Fitting a helical minibinder to a Streptomyces DsbA family protein

The chemical problem at this site is that greasy side chains lie interspersed with acids, a lysine and other polar groups. A binder has to cover the hydrophobic parts without stranding the polar ones away from water. The target is a DsbA family protein from Streptomyces, and the binder has 63 residues. All structures and binding outcomes here are predictions, with no measurement behind them.

Target sequence: MGRMSDTSPAHPEPVVLDIWCELQCPDCRSALDDVRALRARYGDRLEIRLRHFPLEKHKHSFAAAQAAEEAVDQGQGWPYIEAVLARTEELDRRGEAVLVDTARELGLDAEEFEVALIDGRHILIVDADQAEGKAIGVTGTPTYVIGGERLDGGKSQEGLRERIEEIADRLLAGAGA

Starting binder: GMRETLDAMLEQIQDPLAKHMFSLMMGQFDNWVDDGNPDKAELSFEKAVEFYEEALEAERAAQ

Predicted complex (target, then binder):
């Protein structure tokens, strides 16, 4: 095998865990404990990606998804996502003002957030995530996908983190049979 | 008013993806109206109009 380019990764490519979420969902707020545990266990060997799945019954979930993408652009995606999920009841009552307040509290450019929630710059990525979720059978949040397996993360799913860990461990072992 | 104008524009867009994206922008407008923020509702309307004009230009160029 020839020498890789000087942009070669320092490690094998990470296992990807996709989580379809929306930011008004209390169950997605509860999933943060598992996200933190998985992050602590696997570090950079597991890439945890939030995939947007705004729900029609939650009036502000689409705006919140766009705000999360703006926070990603400003380098603070997960801190922003966690902060908004901590405020689901407030978001439900106060709407988009909570999204801008949260950005300001984290030291993000709140004026750019206001523009981003108006000018449509993130609409396509949010819509594409939702469409992909529907295509693979997502009907609620949170829904996890890892190693081609879809796992429903509702409150009735015991053993979910253990199942994710089993799959991640298998994929990271990577060796033949 | 603004909402009636957006409704008429939606009907004129032929491309299904552009029509869908425009409808999502209309939802943003509605949310700002419902939140009692007329300045941002007006900005959202202006952005939707800009998208509409670009969508029709692209449709005309494709003919």
């Amino acid at each position: 095998m020839g020498r890789m380019s000087d942009t070669s990764p320092a490690h094998p490519e990470p296992v990807v865990l996709d989580i379809w979420c929306e930011l008004q969902c209390p169950d997605c707020r509860s999933a943060l404990d598992d996200v933190r545990a998985l992050r602590a266990r696997y570090g950079d060997r597991l890439e945890i990606r939030l995939r947007h799945f705004p729900l029609e019954k939650h009036k502000h979930s689409f705006a919140a998804a766009q705000a999360a993408e703006e926070a990603v652009d400003q380098g603070q995606g997960w801190p922003y996502i966690e902060a908004v999920l901590a405020r689901t009841e407030e978001l439900d009552r106060r709407g988009e003002a909570v999204l801008v307040d949260t950005a300001r509290e984290l030291g993000l450019d709140a004026e750019e957030f206001e523009v981003a929630l108006i000018d449509g710059r993130h609409i396509l990525i949010v819509d594409a995530d939702q469409a992909e979720g529907k295509a693979i059978g997502v009907t609620g949040t949170p829904t996890y996908v890892i190693g081609g397996e879809r796992l429903d993360g509702g409150k009735s799913q015991e053993g979910l983190r253990e199942r994710i860990e089993e799959i991640a461990d298998r994929l990271l072992a990577g060796a033949g049979a | 008013g603004m909402r009636e104008t957006l409704d008429a524009m939606l009907e004129q867009i032929q491309d299904p993806l552009a029509k869908h994206m425009f409808s999502l922008m209309m939802g943003q407008f509605d949310n700002w109206v419902d939140d009692g923020n007329p300045d941002k509702a007006e900005l959202s309307f202006e952005k939707a109009v800009e998208f509409y004009e670009e969508a029709l230009e692209a449709e005309r160029a494709a003919q």

The binder initially meets the target through its second helix, from H20 to D35, and through K40, L43 and K47 on its third. Each trial makes changes to the working design, the best binder so far.

Trial 1. L24S+D34T+D35H+L43W. L24 rests against target F62, I123 and D127, and L43 against I118. D34 forms a salt bridge with target K59, while D35 sits near the like-charged E96. The modelled interface deteriorates sharply, and the variant cannot be placed reliably. Lost hydrophobic cover and a lost ion pair are plausible causes, but the changes cannot be separated.

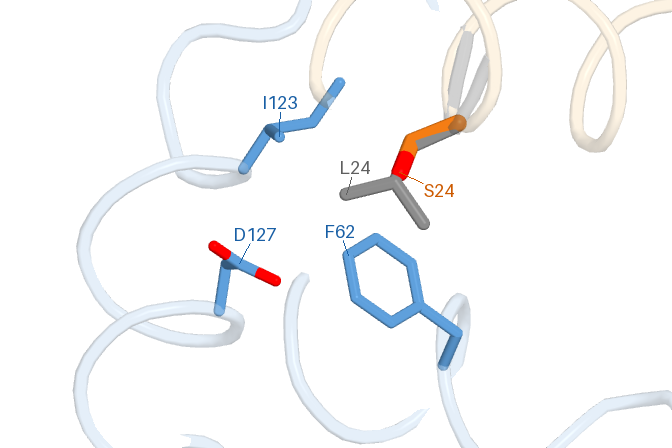
L24S overlaid on the earlier pose beside target F62, I123 and D127, with the old side chain gray, the new one orange and target residues blue. In every panel, a dashed line is a polar contact in that particular model; the discussion ignores those that don't recur across predictions.

Trial 2. S23K replaces a second-helix serine with no consistent target contact. Predicted affinity is essentially unchanged, and S23 stays. The lysine also finds no partner, although binder K40 gains a salt bridge to target E96.

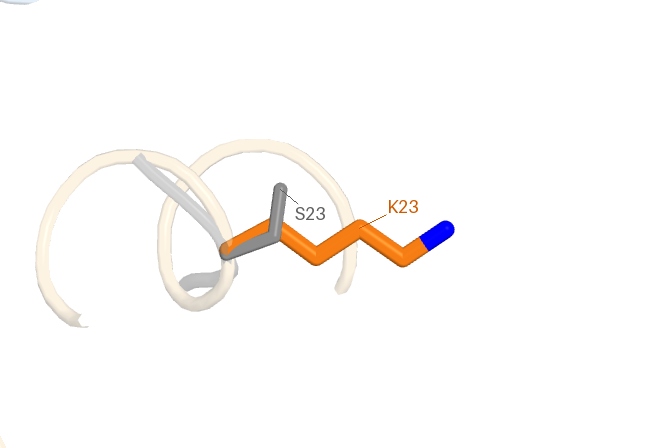
S23K, with no target residue near enough to draw.

Trial 3. M21R+M25R+N31Y+D34N. M21 lies on target I123 and L124, M25 grazes I123, and both N31 and D34 contact K59. The variant is a far poorer predicted binder, with no trustworthy pose. Arginines may sit badly over the aliphatic patch, and asparagine cannot keep D34's salt bridge, but no single change can be blamed.

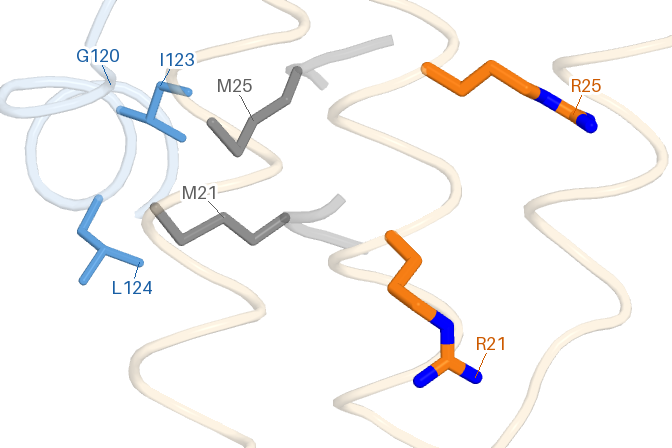
M21R+M25R overlaid on the earlier pose, near target G120, I123 and L124.

Trial 4. Q28N shortens a second-helix amide that hydrogen-bonds to target Q66 and the L117 backbone. Predicted affinity increases, and this becomes the working design. N28 keeps only the Q66 bond, but binder M25 now settles on target I123, and binder N31 bonds to target E96. The shorter side chain probably lets the helix seat more comfortably.

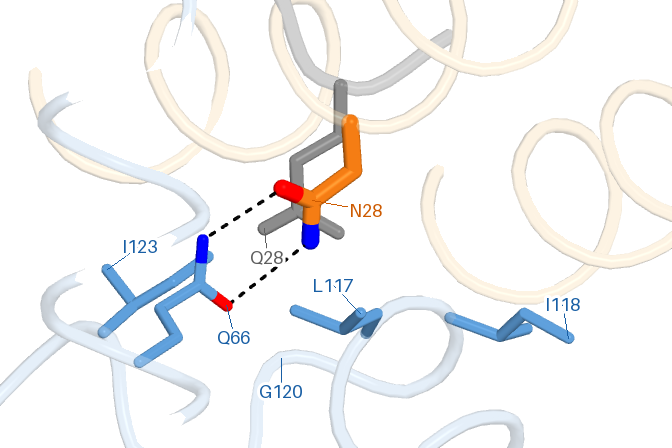
Q28N among target Q66, L117, I118, G120 and I123.

Trial 5. W32Y replaces a second-helix tryptophan that now covers target E96, L117 and I118 and hydrogen-bonds to the L117 backbone. The tyrosine variant underperforms in silico, so W32 remains. Y32 bonds to E96 and still touches I118, but loses L117, while binder N28 and N31 lose their hydrogen bonds to the target. The indole's breadth and ring NH seem to anchor this stretch of helix.

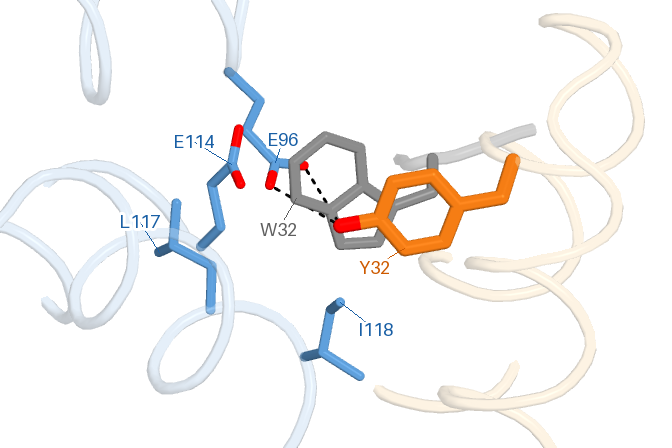
W32Y beside target E96, E114, L117 and I118.

Trial 6. L24H+K40Y+L43M+S44I. L24 sits on target F62, I123 and D127. On the third helix, K40 pairs with target E114 and shares I118 with L43, while S44 brushes L117 and I118. Predicted affinity decreases steeply, and no dependable pose emerges. As in trial 1, a polar residue replaces L24, although the third-helix changes could equally be responsible.

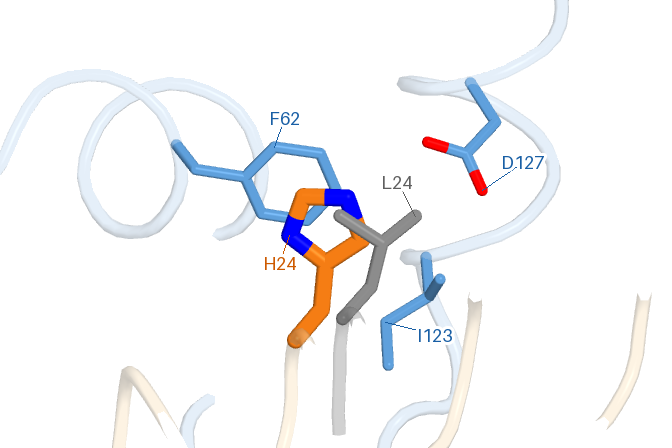
L24H with target F62, I123 and D127.

Trial 7. M21E+L24I+N31Y+D35E, all on the second helix. M21 touches target I123 and L124, L24 occupies its usual patch, and N31 and D35 both hydrogen-bond to target E96. The modelled interface improves, and the whole set enters the working design. E21 retains L124, and I24 keeps the leucine's partners. Y31 lies against target H60 and A63 and bonds to H60, while E35 forms a salt bridge with K59. Binder K40 switches from target E114 to E96. Better pairing around K59 and H60 may explain the gain, though no change is isolated.

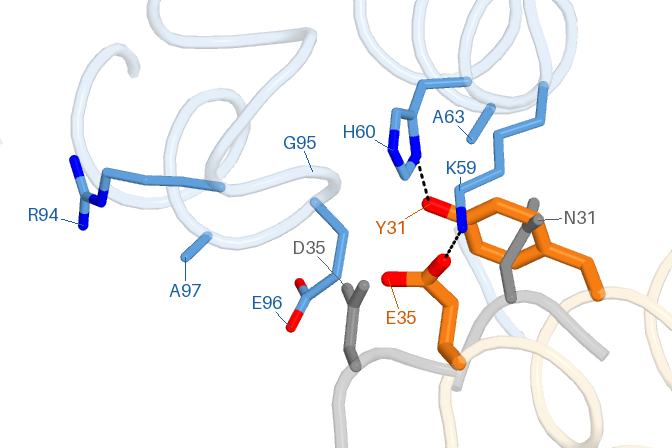
N31Y+D35E near target K59, H60, A63 and E96.

Trial 8. Y31F removes the hydroxyl from the ring that contacts target H60 and A63. The result is a much poorer predicted binder, whose placement is uncertain, and Y31 stays. Loss of the hydrogen bond to H60 is the natural suspect.

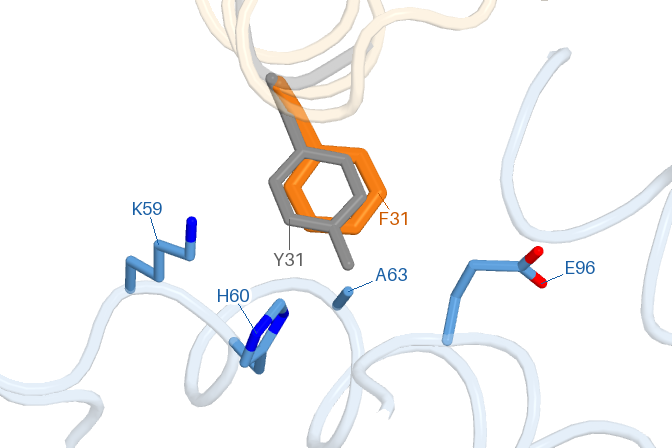
Y31F overlaid on the earlier pose, with target K59, H60, A63 and E96.

Trial 9. M25K replaces a methionine that only skims target D119 and I123. The variant performs about equally in silico and is not kept. K25 lies along I123 and bonds to the D119 backbone, and binder N28 gains a bond to the target's L117 backbone. Extra hydrogen bonds need not pay, perhaps because they merely replace bonds to water.

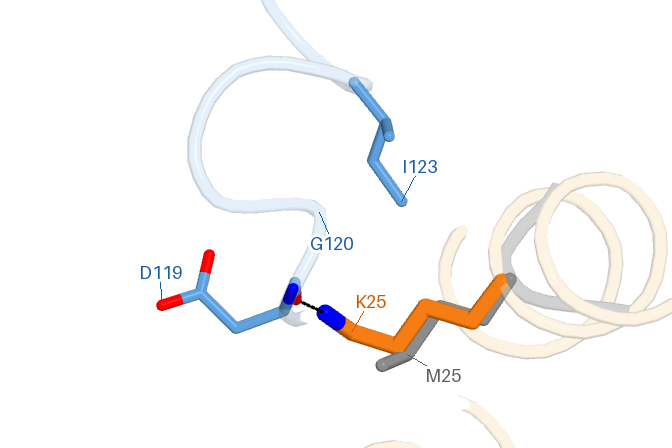
M25K beside target D119, G120 and I123.

Trial 10. I24L restores the original residue where isoleucine contacts target F62, I123 and D127. This is a better predicted binder and becomes the working design. L24 touches I123 and D127 but no longer F62, so the contacts do not explain the gain. Leucine's greater helix propensity may contribute. The result suggests that trial 7 advanced despite L24I.

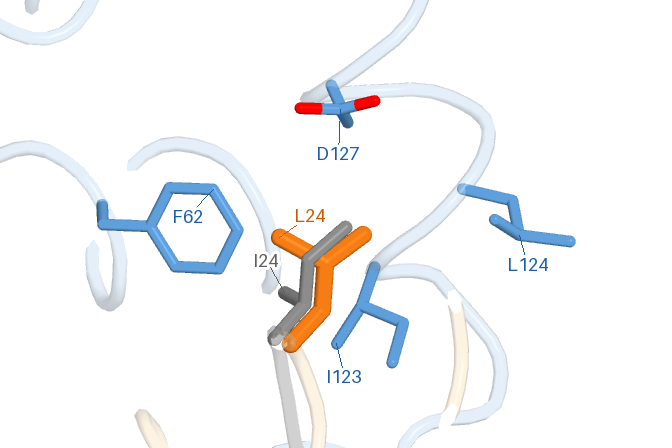
I24L with target F62, I123, L124 and D127.

Trial 11. L24N puts an amide in place of the leucine lying on target I123 and D127. Predicted affinity decreases greatly, so L24 stays. N24 touches F62 and I123 and even bonds to D127, while binder Y31 gains a bond to the target's E96 backbone. These apparently cannot repay the cost of setting a polar group against a largely hydrophobic patch.

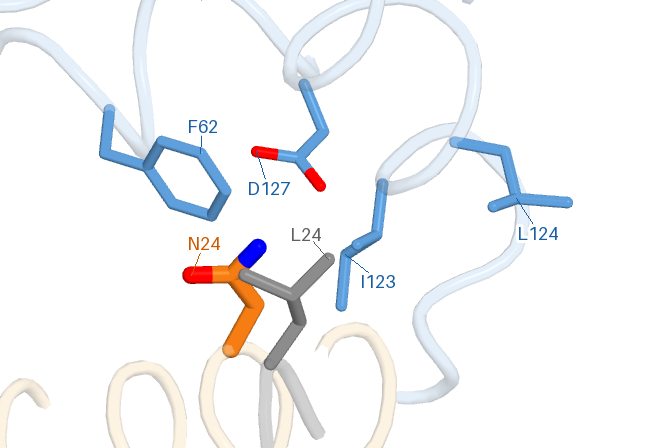
L24N with target F62, I123, L124 and D127.

Trial 12. K47F replaces a third-helix lysine resting on target D119. The modelled interface is neither better nor worse, and K47 is retained. F47 touches D119 and I118, and binder W32 also picks up I118. Additional cover at this edge seems to be worth little.

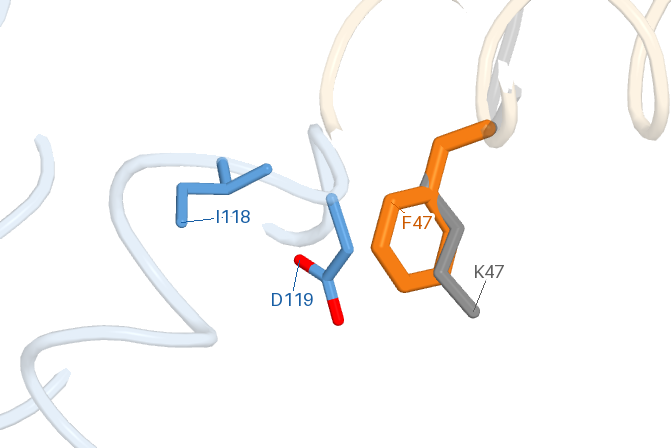
K47F beside target I118 and D119.

Trial 13. Y31F again replaces the tyrosine bonded to target H60, now with leucine at binder position 24. The variant underperforms in silico, though less severely than in trial 8, and is set aside. F31 still lies on H60 and A63, and binder E35 takes up a hydrogen bond to H60. The ring thus appears to supply the packing, with the hydroxyl adding something that E35 cannot fully replace.

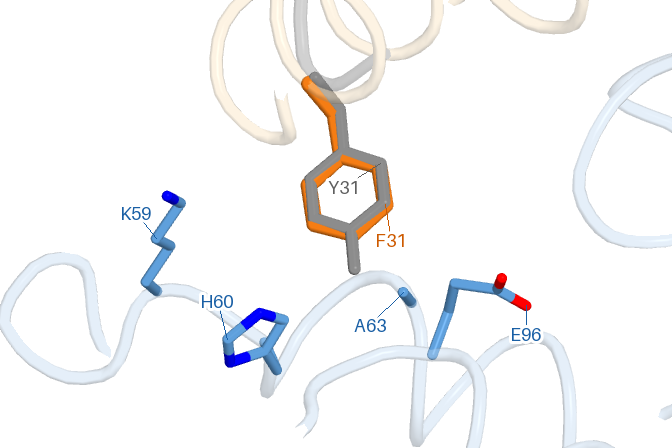
Y31F with target K59, H60, A63 and E96.

Trial 14. Y31N+L43K+K47F+Y52F. Y31 engages target H60 and A63, L43 contacts I118, K47 contacts D119, and Y52 has no regular partner. The modelled interface deteriorates badly. N31 only grazes target K59 and A63, and binder E35 loses its salt bridge. K43 still touches I118, F47 behaves as in trial 12, and F52 stays clear of the target. Losing the tyrosine probably contributes, although a charge beside I118 may also be costly.

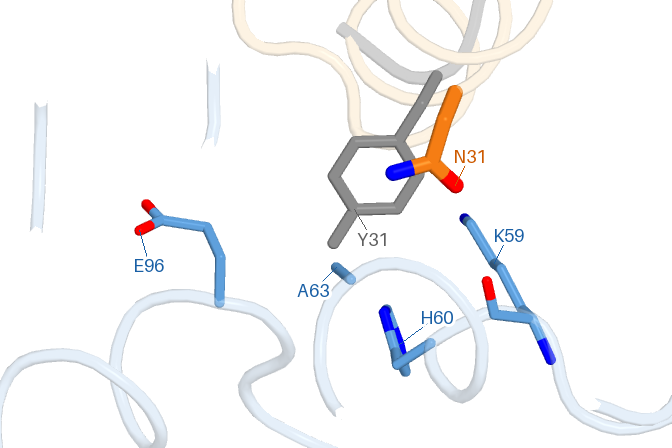
Y31N with target K59, H60, A63 and E96.

Trial 15. D7E lengthens a first-helix acid that makes no lasting contact with the target. Predicted affinity holds level, and D7 stays. E7 likewise finds no partner, as expected for a position away from the interface.

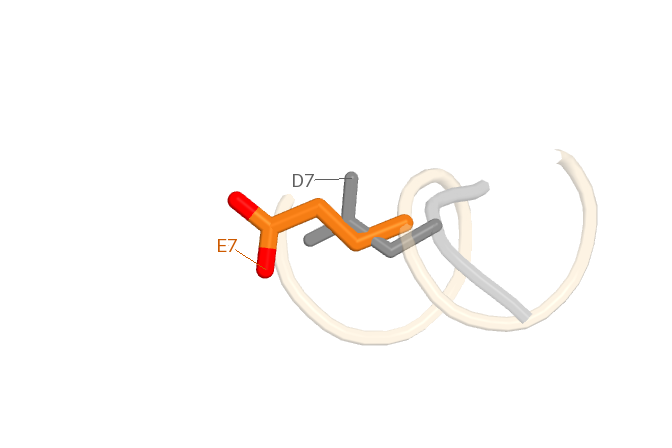
D7E, with no target residue close enough to show.

Trial 16. E21K+Y31H+W32L+E35T. E21 rests on target L124, Y31 on H60 and A63, and W32 on E96 and L117, while E35 pairs with K59. The variant is a poorer predicted binder and is dropped. K21 keeps L124, and H31 touches H60 but bonds to E96 instead. L32 and T35 scarcely reach the target, and binder M25 and K40 lose their links to I123 and E96, respectively. Smaller side chains probably leave this end of the helix underpacked, though the blame cannot be divided.

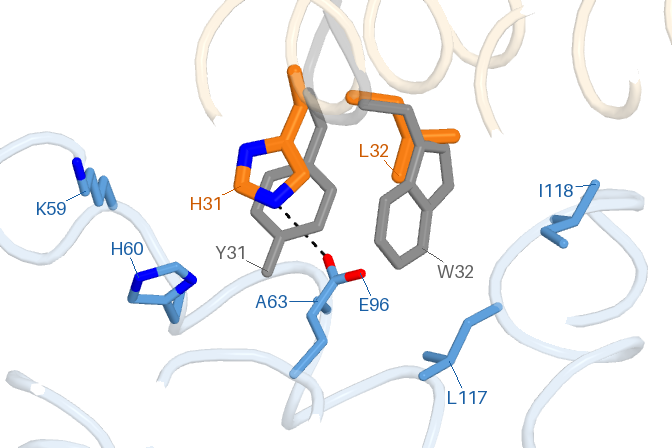
Y31H+W32L near target K59, H60, A63, E96, L117 and I118.

Trial 17. N28F replaces the asparagine bonded to target Q66. The variant underperforms by a wide margin in silico. F28 contacts target A63, Q66 and L117, but its side chain cannot hydrogen-bond. A bulky ring likely crowds this spot and leaves Q66 unsatisfied.

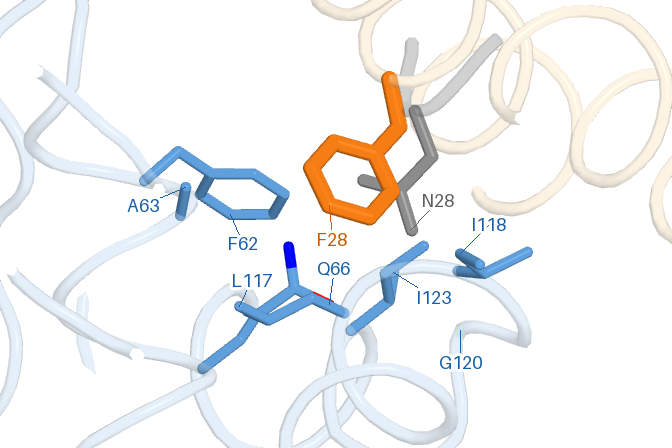
N28F among target F62, A63, Q66, L117 and I123.

Trial 18. N28E exchanges the same partner of target Q66 for an acid. Predicted affinity decreases drastically, and the pose is too uncertain to read. Glutamate restores the length of the less favorable glutamine and adds a charge that may be costly to bury.

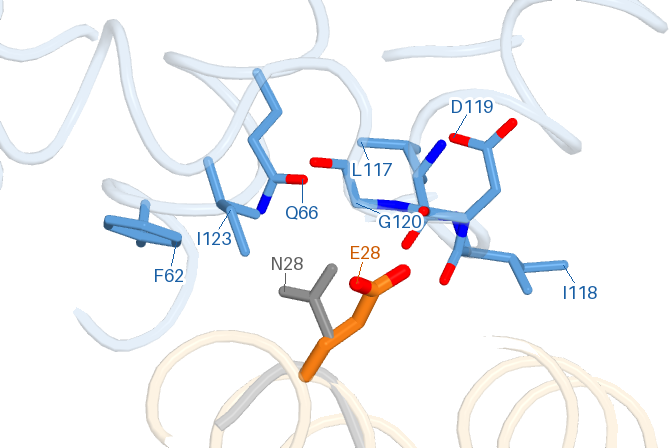
N28E overlaid on the earlier pose, near target F62, Q66, L117 and I123.

The best design comes from trial 10 and carries M21E+Q28N+N31Y+D35E relative to the start. It is a far better predicted binder than the starting design, and its interface is modelled with confidence.

Final binder: GMRETLDAMLEQIQDPLAKHEFSLMMGNFDYWVDEGNPDKAELSFEKAVEFYEEALEAERAAQ

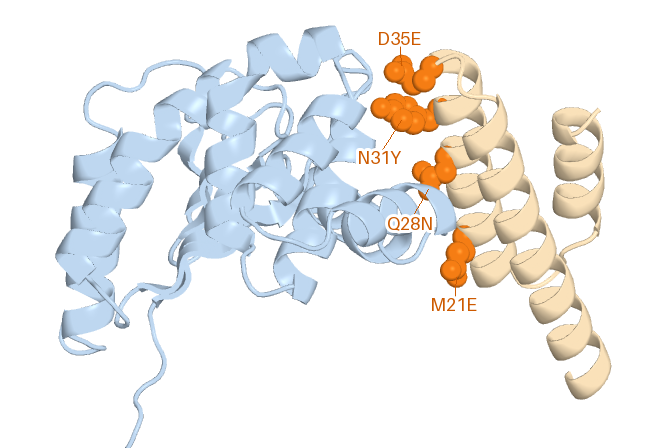
The final complex, with the target pale blue, the binder pale orange and side chains that differ from the start as orange spheres.

The predictions favor an interface carried by binder positions 24, 28, 31 and 32. Position 24 wants an aliphatic side chain over target I123, preferably leucine, and position 28 a short, neutral amide for target Q66. Tyrosine at 31 offers both ring and hydroxyl to target H60, and tryptophan at 32 spans target E96 and L117 while bonding to the latter's backbone.

Supporting contacts, none tested alone, pair binder H20 with target D127, E21 with L124, E35 with K59, K40 with E96 and L43 with I118. Binder positions 7, 23, 25 and 47 tolerate the single changes tried. The models argue against polarity at 24, bulk or negative charge at 28, removing the hydroxyl at 31 and shrinking the ring at 32.